Our target was centrin 2, an EF-hand protein from the Neopterygii, a group of ray-finned fishes. The site lay mainly in its C-terminal half, where helices formed a hydrophobic groove rimmed by charged side chains, many of them glutamates.

The target sequence was: MATSPKRPSLGAVAPRKKASPKSELTEEQKQEIREAFELFDTDGSGYIEVKELKVAMRALGFEPKKEEIKKMIAEVDKEATGKISFTDFLSVMTQKMAEKDSKEEILKAFRLFDDDETGKISFRNLKRVAKELGENLTDEELQEMIDEADRDGDGEVNQQEFLRIMKKTSLY

We started from a 74-residue minibinder with two helices: MSKEEVEEIMKEARIEMPWAKLFLKILIKEIEEDDEYDEEESRRRLKRLDEEFERFKEKFERRIRRIMEEMEKQ

Folding the sequences together gives this model.
């Protein structure tokens, strides 16, 4: 038989421990990550240079900050080899895609609360949403919800405050 | 066992639960009312939201159980 056997996929052999409940990548997402990695692994070695990490992430639609890149490199290249394996890249991107998906859902909900587009969730916005969704929340309960989320004391909830309260619920 | 710990869990129920419930319901409503929605994508999003809400309920229940167990060890 002249054809080479297909290499085994590392993604097909999941760890025996259950994955974190946060998220698992679809096969389409794994293939997208592989394609981004392969753009920079031009010699097929299975490694890319750490200096290419930022550009590889941008190919996947991320805009990592300098501090995030520094932190990621420290986590995946502990021996300072200057290279990142596909397995390490996949692990980093799995976490980043889960964080992005959760953040996008939270911000989508924020925009649905803030229907007058002031950039903040007002008491009026919250009361409207509660009424539309059939929730029987009193004005006192609604005000308490805002007071707990409102850290700068302006009486409304901005995007960062909304993200903070949603992360406390751990809905991701 | 500390009354402060019980009050904290009750505050979480009064604050975090309503926020989580409104968040979940508004996203479900958006998905159901989207005229251009992809039926398969919508099913995936709804399934994910269901799973996330179940994780939230389990986390909350574990915290209450832990508090009750600590109260019994007095």
């Amino acid at each position: 038989m002249a054809t080479s056997p297909k290499r085994p996929s590392l993604g097909a052999v999941a760890p025996r421990k259950k994955a974190s409940p946060k998220s698992e990548l679809t096969e389409e997402q794994k293939q997208e990550i592989r394609e981004a990695f392969e753009l920079f692994d031009t010699d097929g070695s299975g490694y890319i240079e750490v200096k290419e990490l930022k550009v590889a992430m941008r190919a996947l639609g991320f805009e990592p900050k300098k501090e995030e890149i520094k932190k990621m490199i420290a986590e995946v290249d502990k021996e300072a080899t200057g290279k990142i394996s596909f397995t390490d890249f996949l692990s980093v991107m799995t976490q980043k895609m889960a964080e992005k998906d959760s953040k996008e859902e939270i911000l989508k909900a924020f925009r649905l609360f803030d229907d007058d587009e002031t950039g903040k969730i007002s008491f009026r916005n919250l009361k409207r949403v509660a009424k539309e969704l059939g929730e029987n929340l009193t004005d006192e309960e609604l005000q308490e919800m805002i007071d707990e989320a409102d850290r700068d004391g302006d009486g409304e909830v901005n995007q960062q405050e909304f993200l903070r309260i949603m992360k406390k619920t751990s809905l991701y | 066992m500390s009354k402060e710990e019980v009050e904290e869990i009750m505050k979480e129920a009064r604050i975090e639960m309503p926020w989580a419930k409104l968040f979940l319901k508004i996203l479900i409503k958006e998905i159901e009312e989207d005229d251009e929605y992809d039926e398969e994508e919508s099913r995936r999003r709804l399934k994910r939201l269901d799973e996330e809400f179940e994780r939230f309920k389990e986390k909350f229940e574990r915290r209450i159980r832990r508090i009750m167990e600590e109260m019994e060890k007095q």

All structures and effects described here came from computation, and none from experiment. In the starting model, the binder's first helix lay along the groove and presented Trp19, Leu22, Phe23 and Ile26 to it. Each mutant was built on the best design so far, the template, and compared with it.

With the first mutant, Glu16Leu/Arg55Phe, binding was expected to stay about level with the template. On the first helix, Leu16 kept the glutamate's contacts with target Lys168 and Thr169 and added Ile165. On the second, Phe55 gave up the arginine's hydrogen bond to the backbone of target Pro21. Gain and loss may have cancelled, and the template was retained.

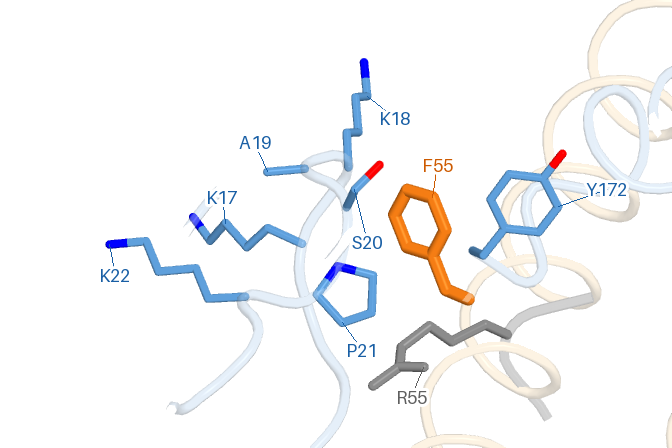
Arg55Phe is shown near target Ser20, Pro21 and Lys22, with the old side chain gray, the new one orange and target residues blue. Here and below, any dashes link polar atoms that lie close in one sampled model; only those that persist from model to model count as bonds in the text.

With Ile26Leu applied, predicted binding was reduced. Both isomers touched target Leu112, Phe113 and Val129, but the binder shifted, and its Phe56 and Lys59 lost contacts with the target's tail. Side-chain shape apparently mattered even at equal size, so isoleucine stayed.

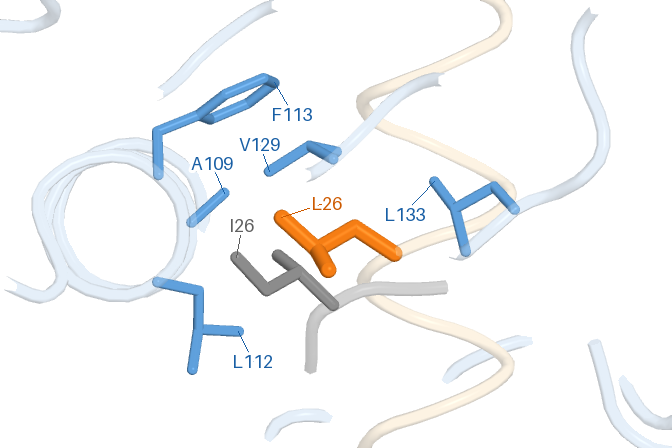
Ile26Leu is shown with target Leu112, Phe113 and Val129.

The modelled affinity of Glu16Gln/Trp19Met/Ala20Asp probably sank below the template's. Binder Trp19 had filled a pocket of target Phe113, Ile121, Leu126, Met145, Phe162, Ile165 and Met166, hydrogen bonding to the Met145 backbone. Methionine reached only Met145, Glu148 and Ile165. Meanwhile, binder Gln16 hardly met the target, and Asp20 put a charge against target Thr169. An underfilled pocket seemed a likely cause, though the substitutions were not separated.

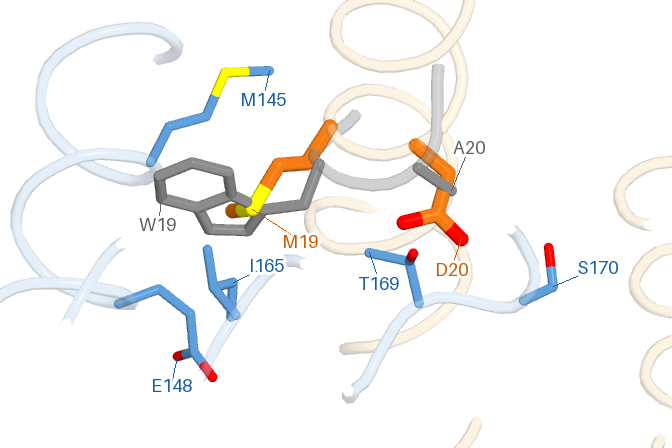
Trp19Met and Ala20Asp are shown with target Met145, Ile165 and Thr169, the old binder laid onto the new pose.

Phe23Trp appeared beneficial to predicted binding. The larger ring met the same target residues, Glu105, Ile106, Ala109, Met166 and Leu171, and may have filled the space between them more fully. The pose also adjusted: binder Lys25 gained a hydrogen bond to the backbone of target Leu133, while binder Lys21 lost its salt bridge to target Glu135. This mutant became the template.

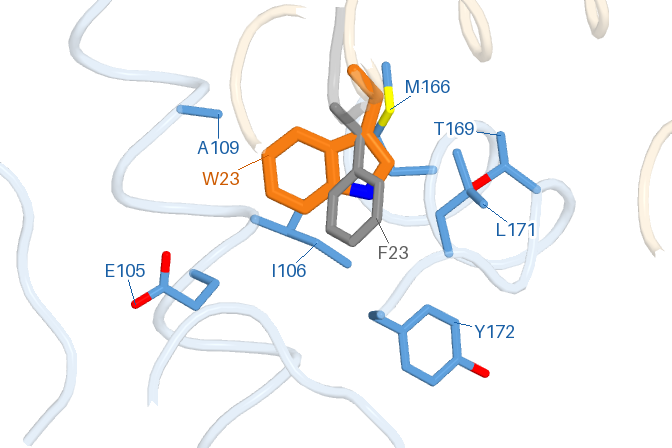
Phe23Trp is shown with target Ile106, Ala109, Met166 and Leu171, the old binder laid onto the new pose.

Once Glu16Leu/Arg45Gly/Phe53His was introduced, binding was expected to decrease sharply. In the template, Glu16 paired with target Lys168, Phe53 touched target Leu171, and Arg45 had no stable partner. The mutant could not be placed reliably, so its contacts were unknown. Losing the salt bridge, or loosening the second helix with glycine, could have contributed.

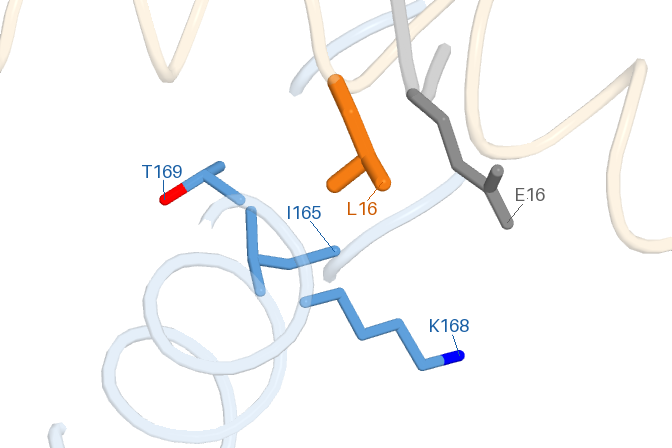
Glu16Leu is shown with target Ile165, Lys168 and Thr169.

With Met1Pro/Ile9Met applied, computed binding was enhanced. Neither position, one at the binder's N terminus and one in its first helix, held a lasting target contact before or after, so the contacts did not explain the gain. Both substitutions were carried forward.

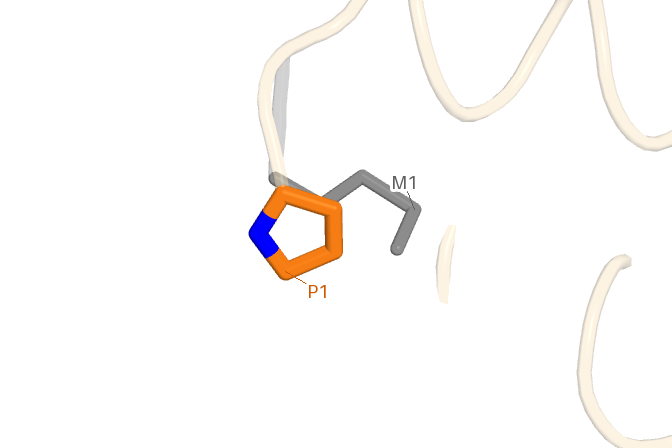
Met1Pro is shown with no target residue close enough to draw.

The predicted affinity of Ala20Thr/Phe53Leu fell far below the template's. Binder Ala20 had rested against target Thr169, and binder Phe53 against target Leu171, but the mutant had no dependable binding position. A branched threonine may have crowded the first spot, or leucine may have been a poor replacement for the ring at the second.

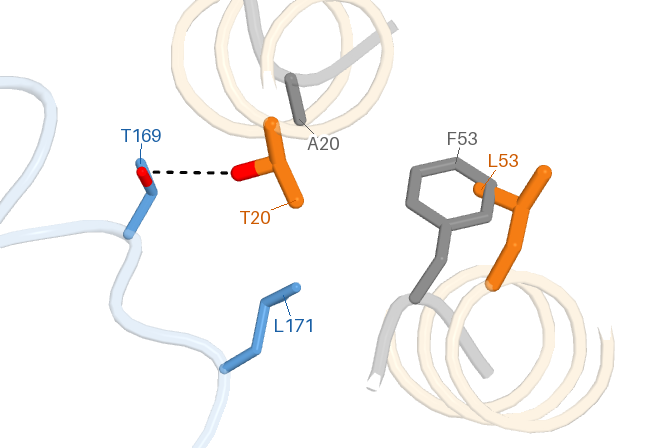
Ala20Thr and Phe53Leu are shown with target Thr169 and Leu171.

Glu8Asp/Glu16Tyr/Lys21Glu appeared strongly detrimental to modelled binding. Asp8 withdrew from the like charge of target Glu148. Tyr16 hydrogen bonded to that glutamate but sacrificed the salt bridge to target Lys168, and Glu21 brought a negative charge beside target Glu135. Poorer charge matching along the rim plausibly outweighed the tyrosine's new contacts.

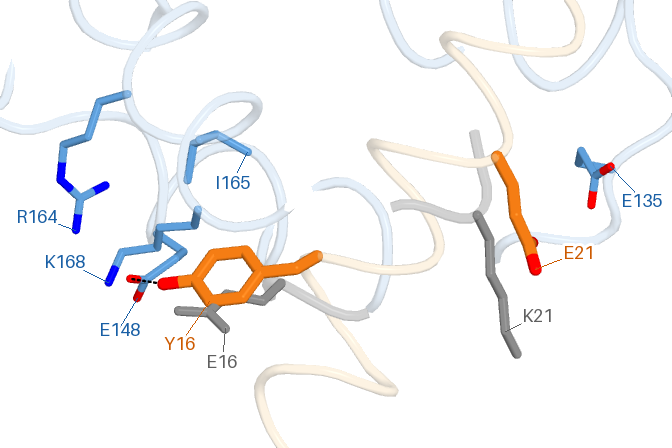
Glu16Tyr and Lys21Glu are shown with target Glu135, Glu148 and Lys168.

For Leu22Gly/Lys59Glu, binding was expected to drop steeply. Binder Leu22 had sat in the groove against target Phe113, Ala130 and Glu135, whereas binder Lys59 had no consistent partner in this template. No trustworthy complex emerged. Glycine both removes a hydrophobic side chain and destabilizes helices, making it the likelier culprit, although the charge reversal could not be excluded.

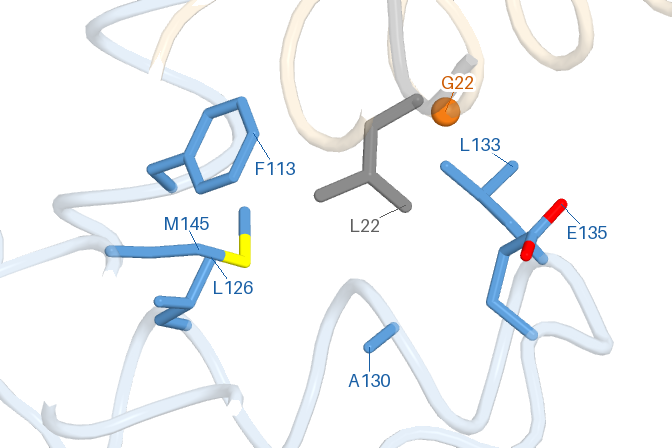
Leu22Gly is shown with target Phe113, Ala130 and Glu135, the mutant laid onto the earlier pose.

With Ile15Leu/Leu24Phe/Leu27Ile applied to the first helix, predicted binding was greatly reduced. Leu15 still met target Glu144 and Glu148 but lost Met145. Phe24, like the leucine before it, only grazed the target, and Ile27 lost the leucine's contacts with target Leu171 and Tyr172. Preserving hydrophobicity was apparently not enough when the branching changed.

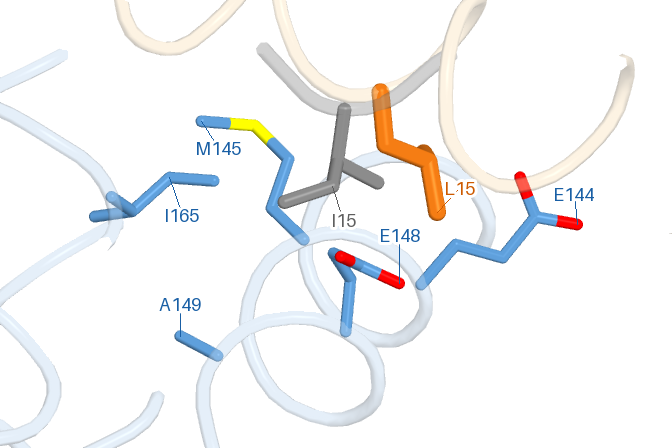
Ile15Leu is shown with target Glu144, Met145 and Glu148.

The computed affinity of Trp19Phe/Lys25Met sank far below the template's. Phe19 remained in the pocket but no longer reached target Phe113 or Leu126, and it lacked the indole NH that bonded to the Met145 backbone. Met25 still lay against target Leu133 and Glu135, without the lysine's hydrogen bond and salt bridge. Each substitution removed polar anchoring, and either or both could have been responsible.

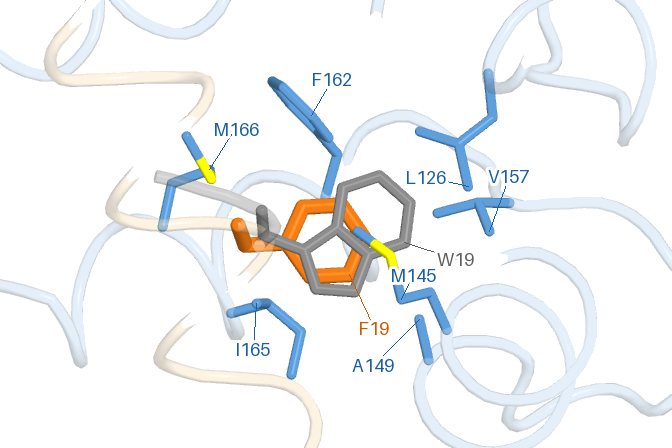
Trp19Phe is shown with target Leu126, Met145, Phe162 and Ile165.

Leu27Tyr/Glu52Leu/Lys59Glu appeared highly detrimental to predicted binding. Binder Leu27 had touched target Leu171 and Tyr172, binder Glu52 had touched target Lys22, and binder Lys59 had been free of lasting contacts. The mutant's placement was too uncertain to read, so crowding by the tyrosine remained only a guess.

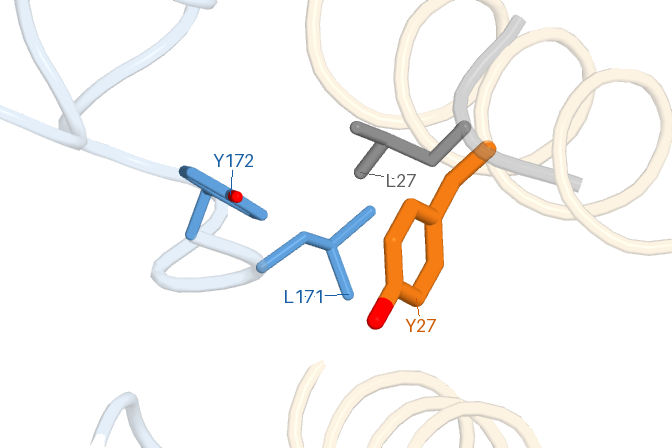
Leu27Tyr is shown with target Leu171 and Tyr172, the mutant laid onto the earlier pose.

Once Leu27Tyr/Arg48Asp/Leu49Met was considered, binding was expected to decrease. Tyr27 left target Leu171 and Tyr172 and merely brushed Leu10. On the second helix, Asp48 traded a hydrogen bond to the backbone of target Lys22 for a salt bridge with target Arg16, while Met49 nearly lost target Leu171. A looser hold on the target's tail may have cost more than the bridge repaid.

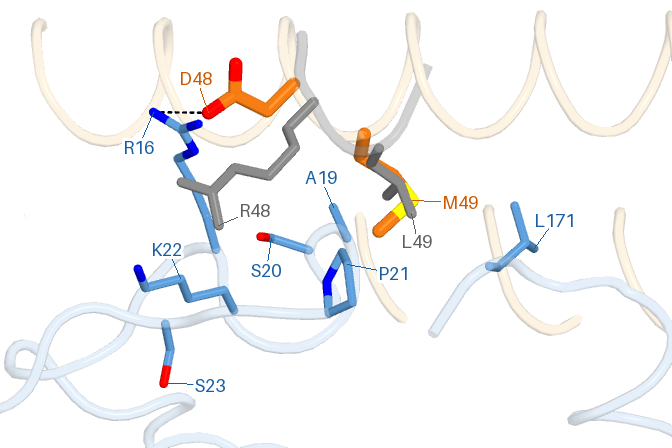
Arg48Asp and Leu49Met are shown with target Arg16, Lys22 and Leu171.

With Pro18Phe/Glu30Asp/Glu52Met applied, modelled binding was enhanced. Where binder Pro18 had touched only target Met145, phenylalanine also reached Leu137 and Glu141, and it freed the first helix of a proline. The shorter Asp30 met target Leu112 and no longer sat near the like charge of Glu105. Met52 exchanged target Lys22 for Ser102, Glu105, Ile106 and Leu171, and in the shifted pose binder Arg14 paired with target Glu141. Broader packing and less repulsion may both have helped. No substitution could be credited alone, and all three entered the template.

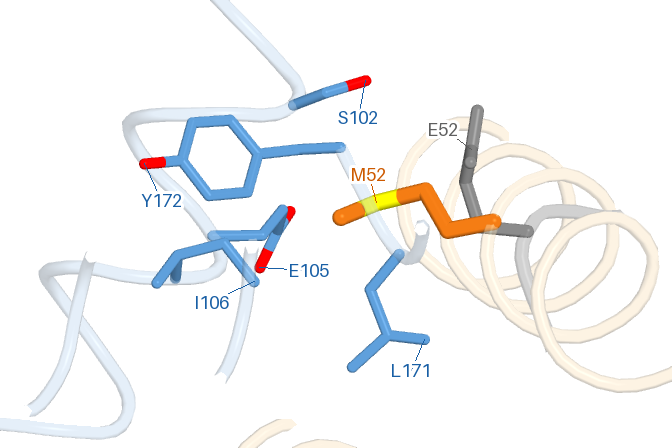
Glu52Met is shown with target Ser102, Glu105, Ile106 and Leu171, the old binder laid onto the new pose.

The predicted affinity of Glu16Leu, now made alone, dropped far below the template's. Leucine again added target Ile165 but gave up the salt bridge to Lys168. The pose moved, and although binder Glu12 took over that lysine, binder Arg14 lost target Glu141. The same substitution had been tolerated alongside Arg55Phe in the starting design, where Glu16 made no such bridge, suggesting that the glutamate's value depended on the pose.

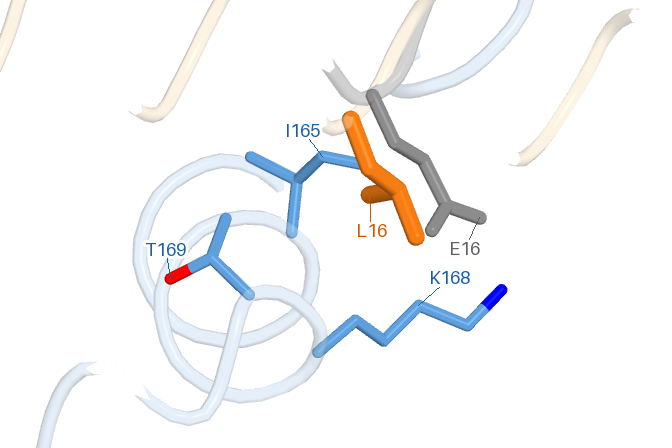
Glu16Leu is shown beside target Ile165, Lys168 and Thr169.

Glu51Pro appeared severely detrimental to computed binding. Both side chains touched target Lys22, but the binder shifted and its Arg45 lost a salt bridge to target Glu105 and contact with Lys108. Proline cannot donate a backbone hydrogen bond, so it probably distorted the second helix.

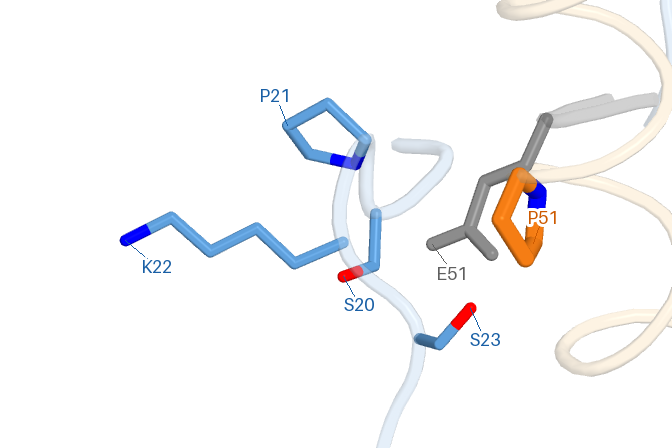
Glu51Pro is shown with target Ser20, Pro21, Lys22 and Ser23.

For Arg45Asn/Glu51His, binding was expected to decrease greatly. The short, neutral Asn45 lost the arginine's salt bridge to target Glu105, and His51 let go of target Lys22. Binder Arg48 also lost packing against target Asp101. This hinted that the second helix's hold on the acidic rim mattered, though neither substitution was isolated.

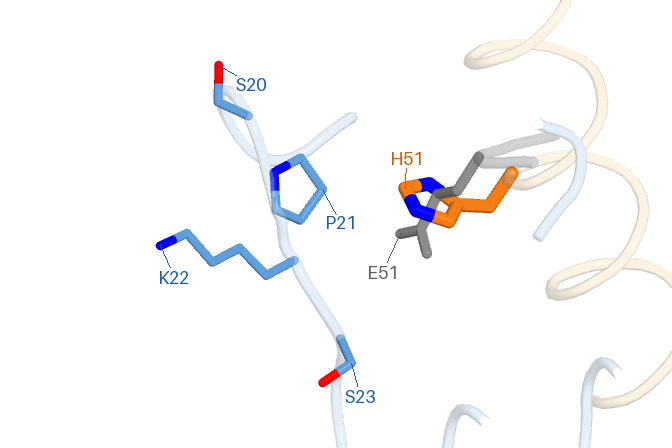
Glu51His is shown with target Ser20, Pro21, Lys22 and Ser23.

Tyr37Gly appeared inconsequential for predicted binding. This position, in the loop between the binder's helices, had no persistent target contact with either residue, which may be why so large a change was tolerated. The template kept its tyrosine.

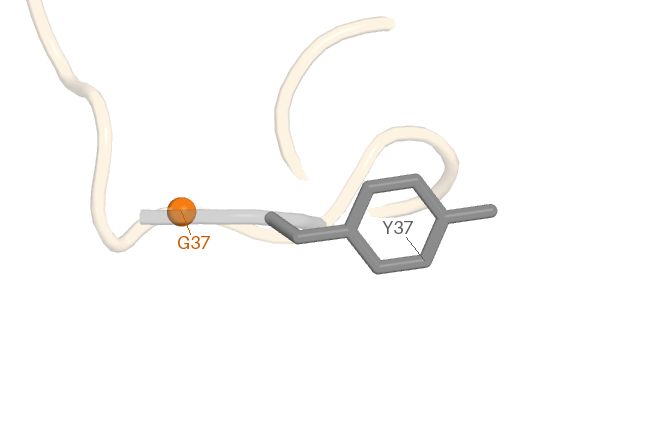
Tyr37Gly is shown with the old binder laid onto the new pose and no target residue close enough to draw.

The best design overall therefore carried Met1Pro/Ile9Met/Pro18Phe/Phe23Trp/Glu30Asp/Glu52Met. It was predicted to bind far better than the starting design, with a confidently modelled interface.

Its sequence was: PSKEEVEEMMKEARIEMFWAKLWLKILIKDIEEDDEYDEEESRRRLKRLDEMFERFKEKFERRIRRIMEEMEKQ

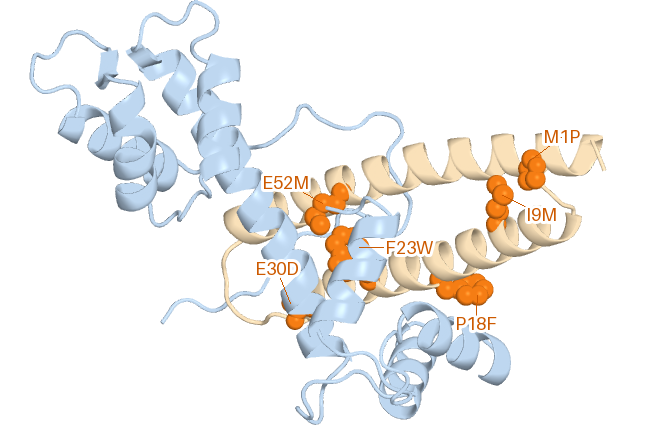
The final complex is shown with the target pale blue, the binder pale orange and side chains that differ from the start as orange spheres.

So what did this target want from a binder? The predictions favored a helix with closely fitted hydrophobic side chains facing the groove: tryptophan at 19 to fill the pocket and bond to the backbone of target Met145, another tryptophan at 23, and Ile15, Leu22, Ile26 and Leu27 around them. Binder Phe18 and Met52, which arrived together with Asp30, extended that surface.

Around the groove, the favored designs matched charges, with binder Glu16 against target Lys168, and binder Arg14, Lys21, Lys25, Lys29, Arg45 and Arg48 against the acidic rim. The predictions went against mutants that shrank the hydrophobic anchors, swapped leucine and isoleucine at the interface, removed or reversed the matched charges, or introduced glycine or proline within a helix, although many of those changes were seen only in combination.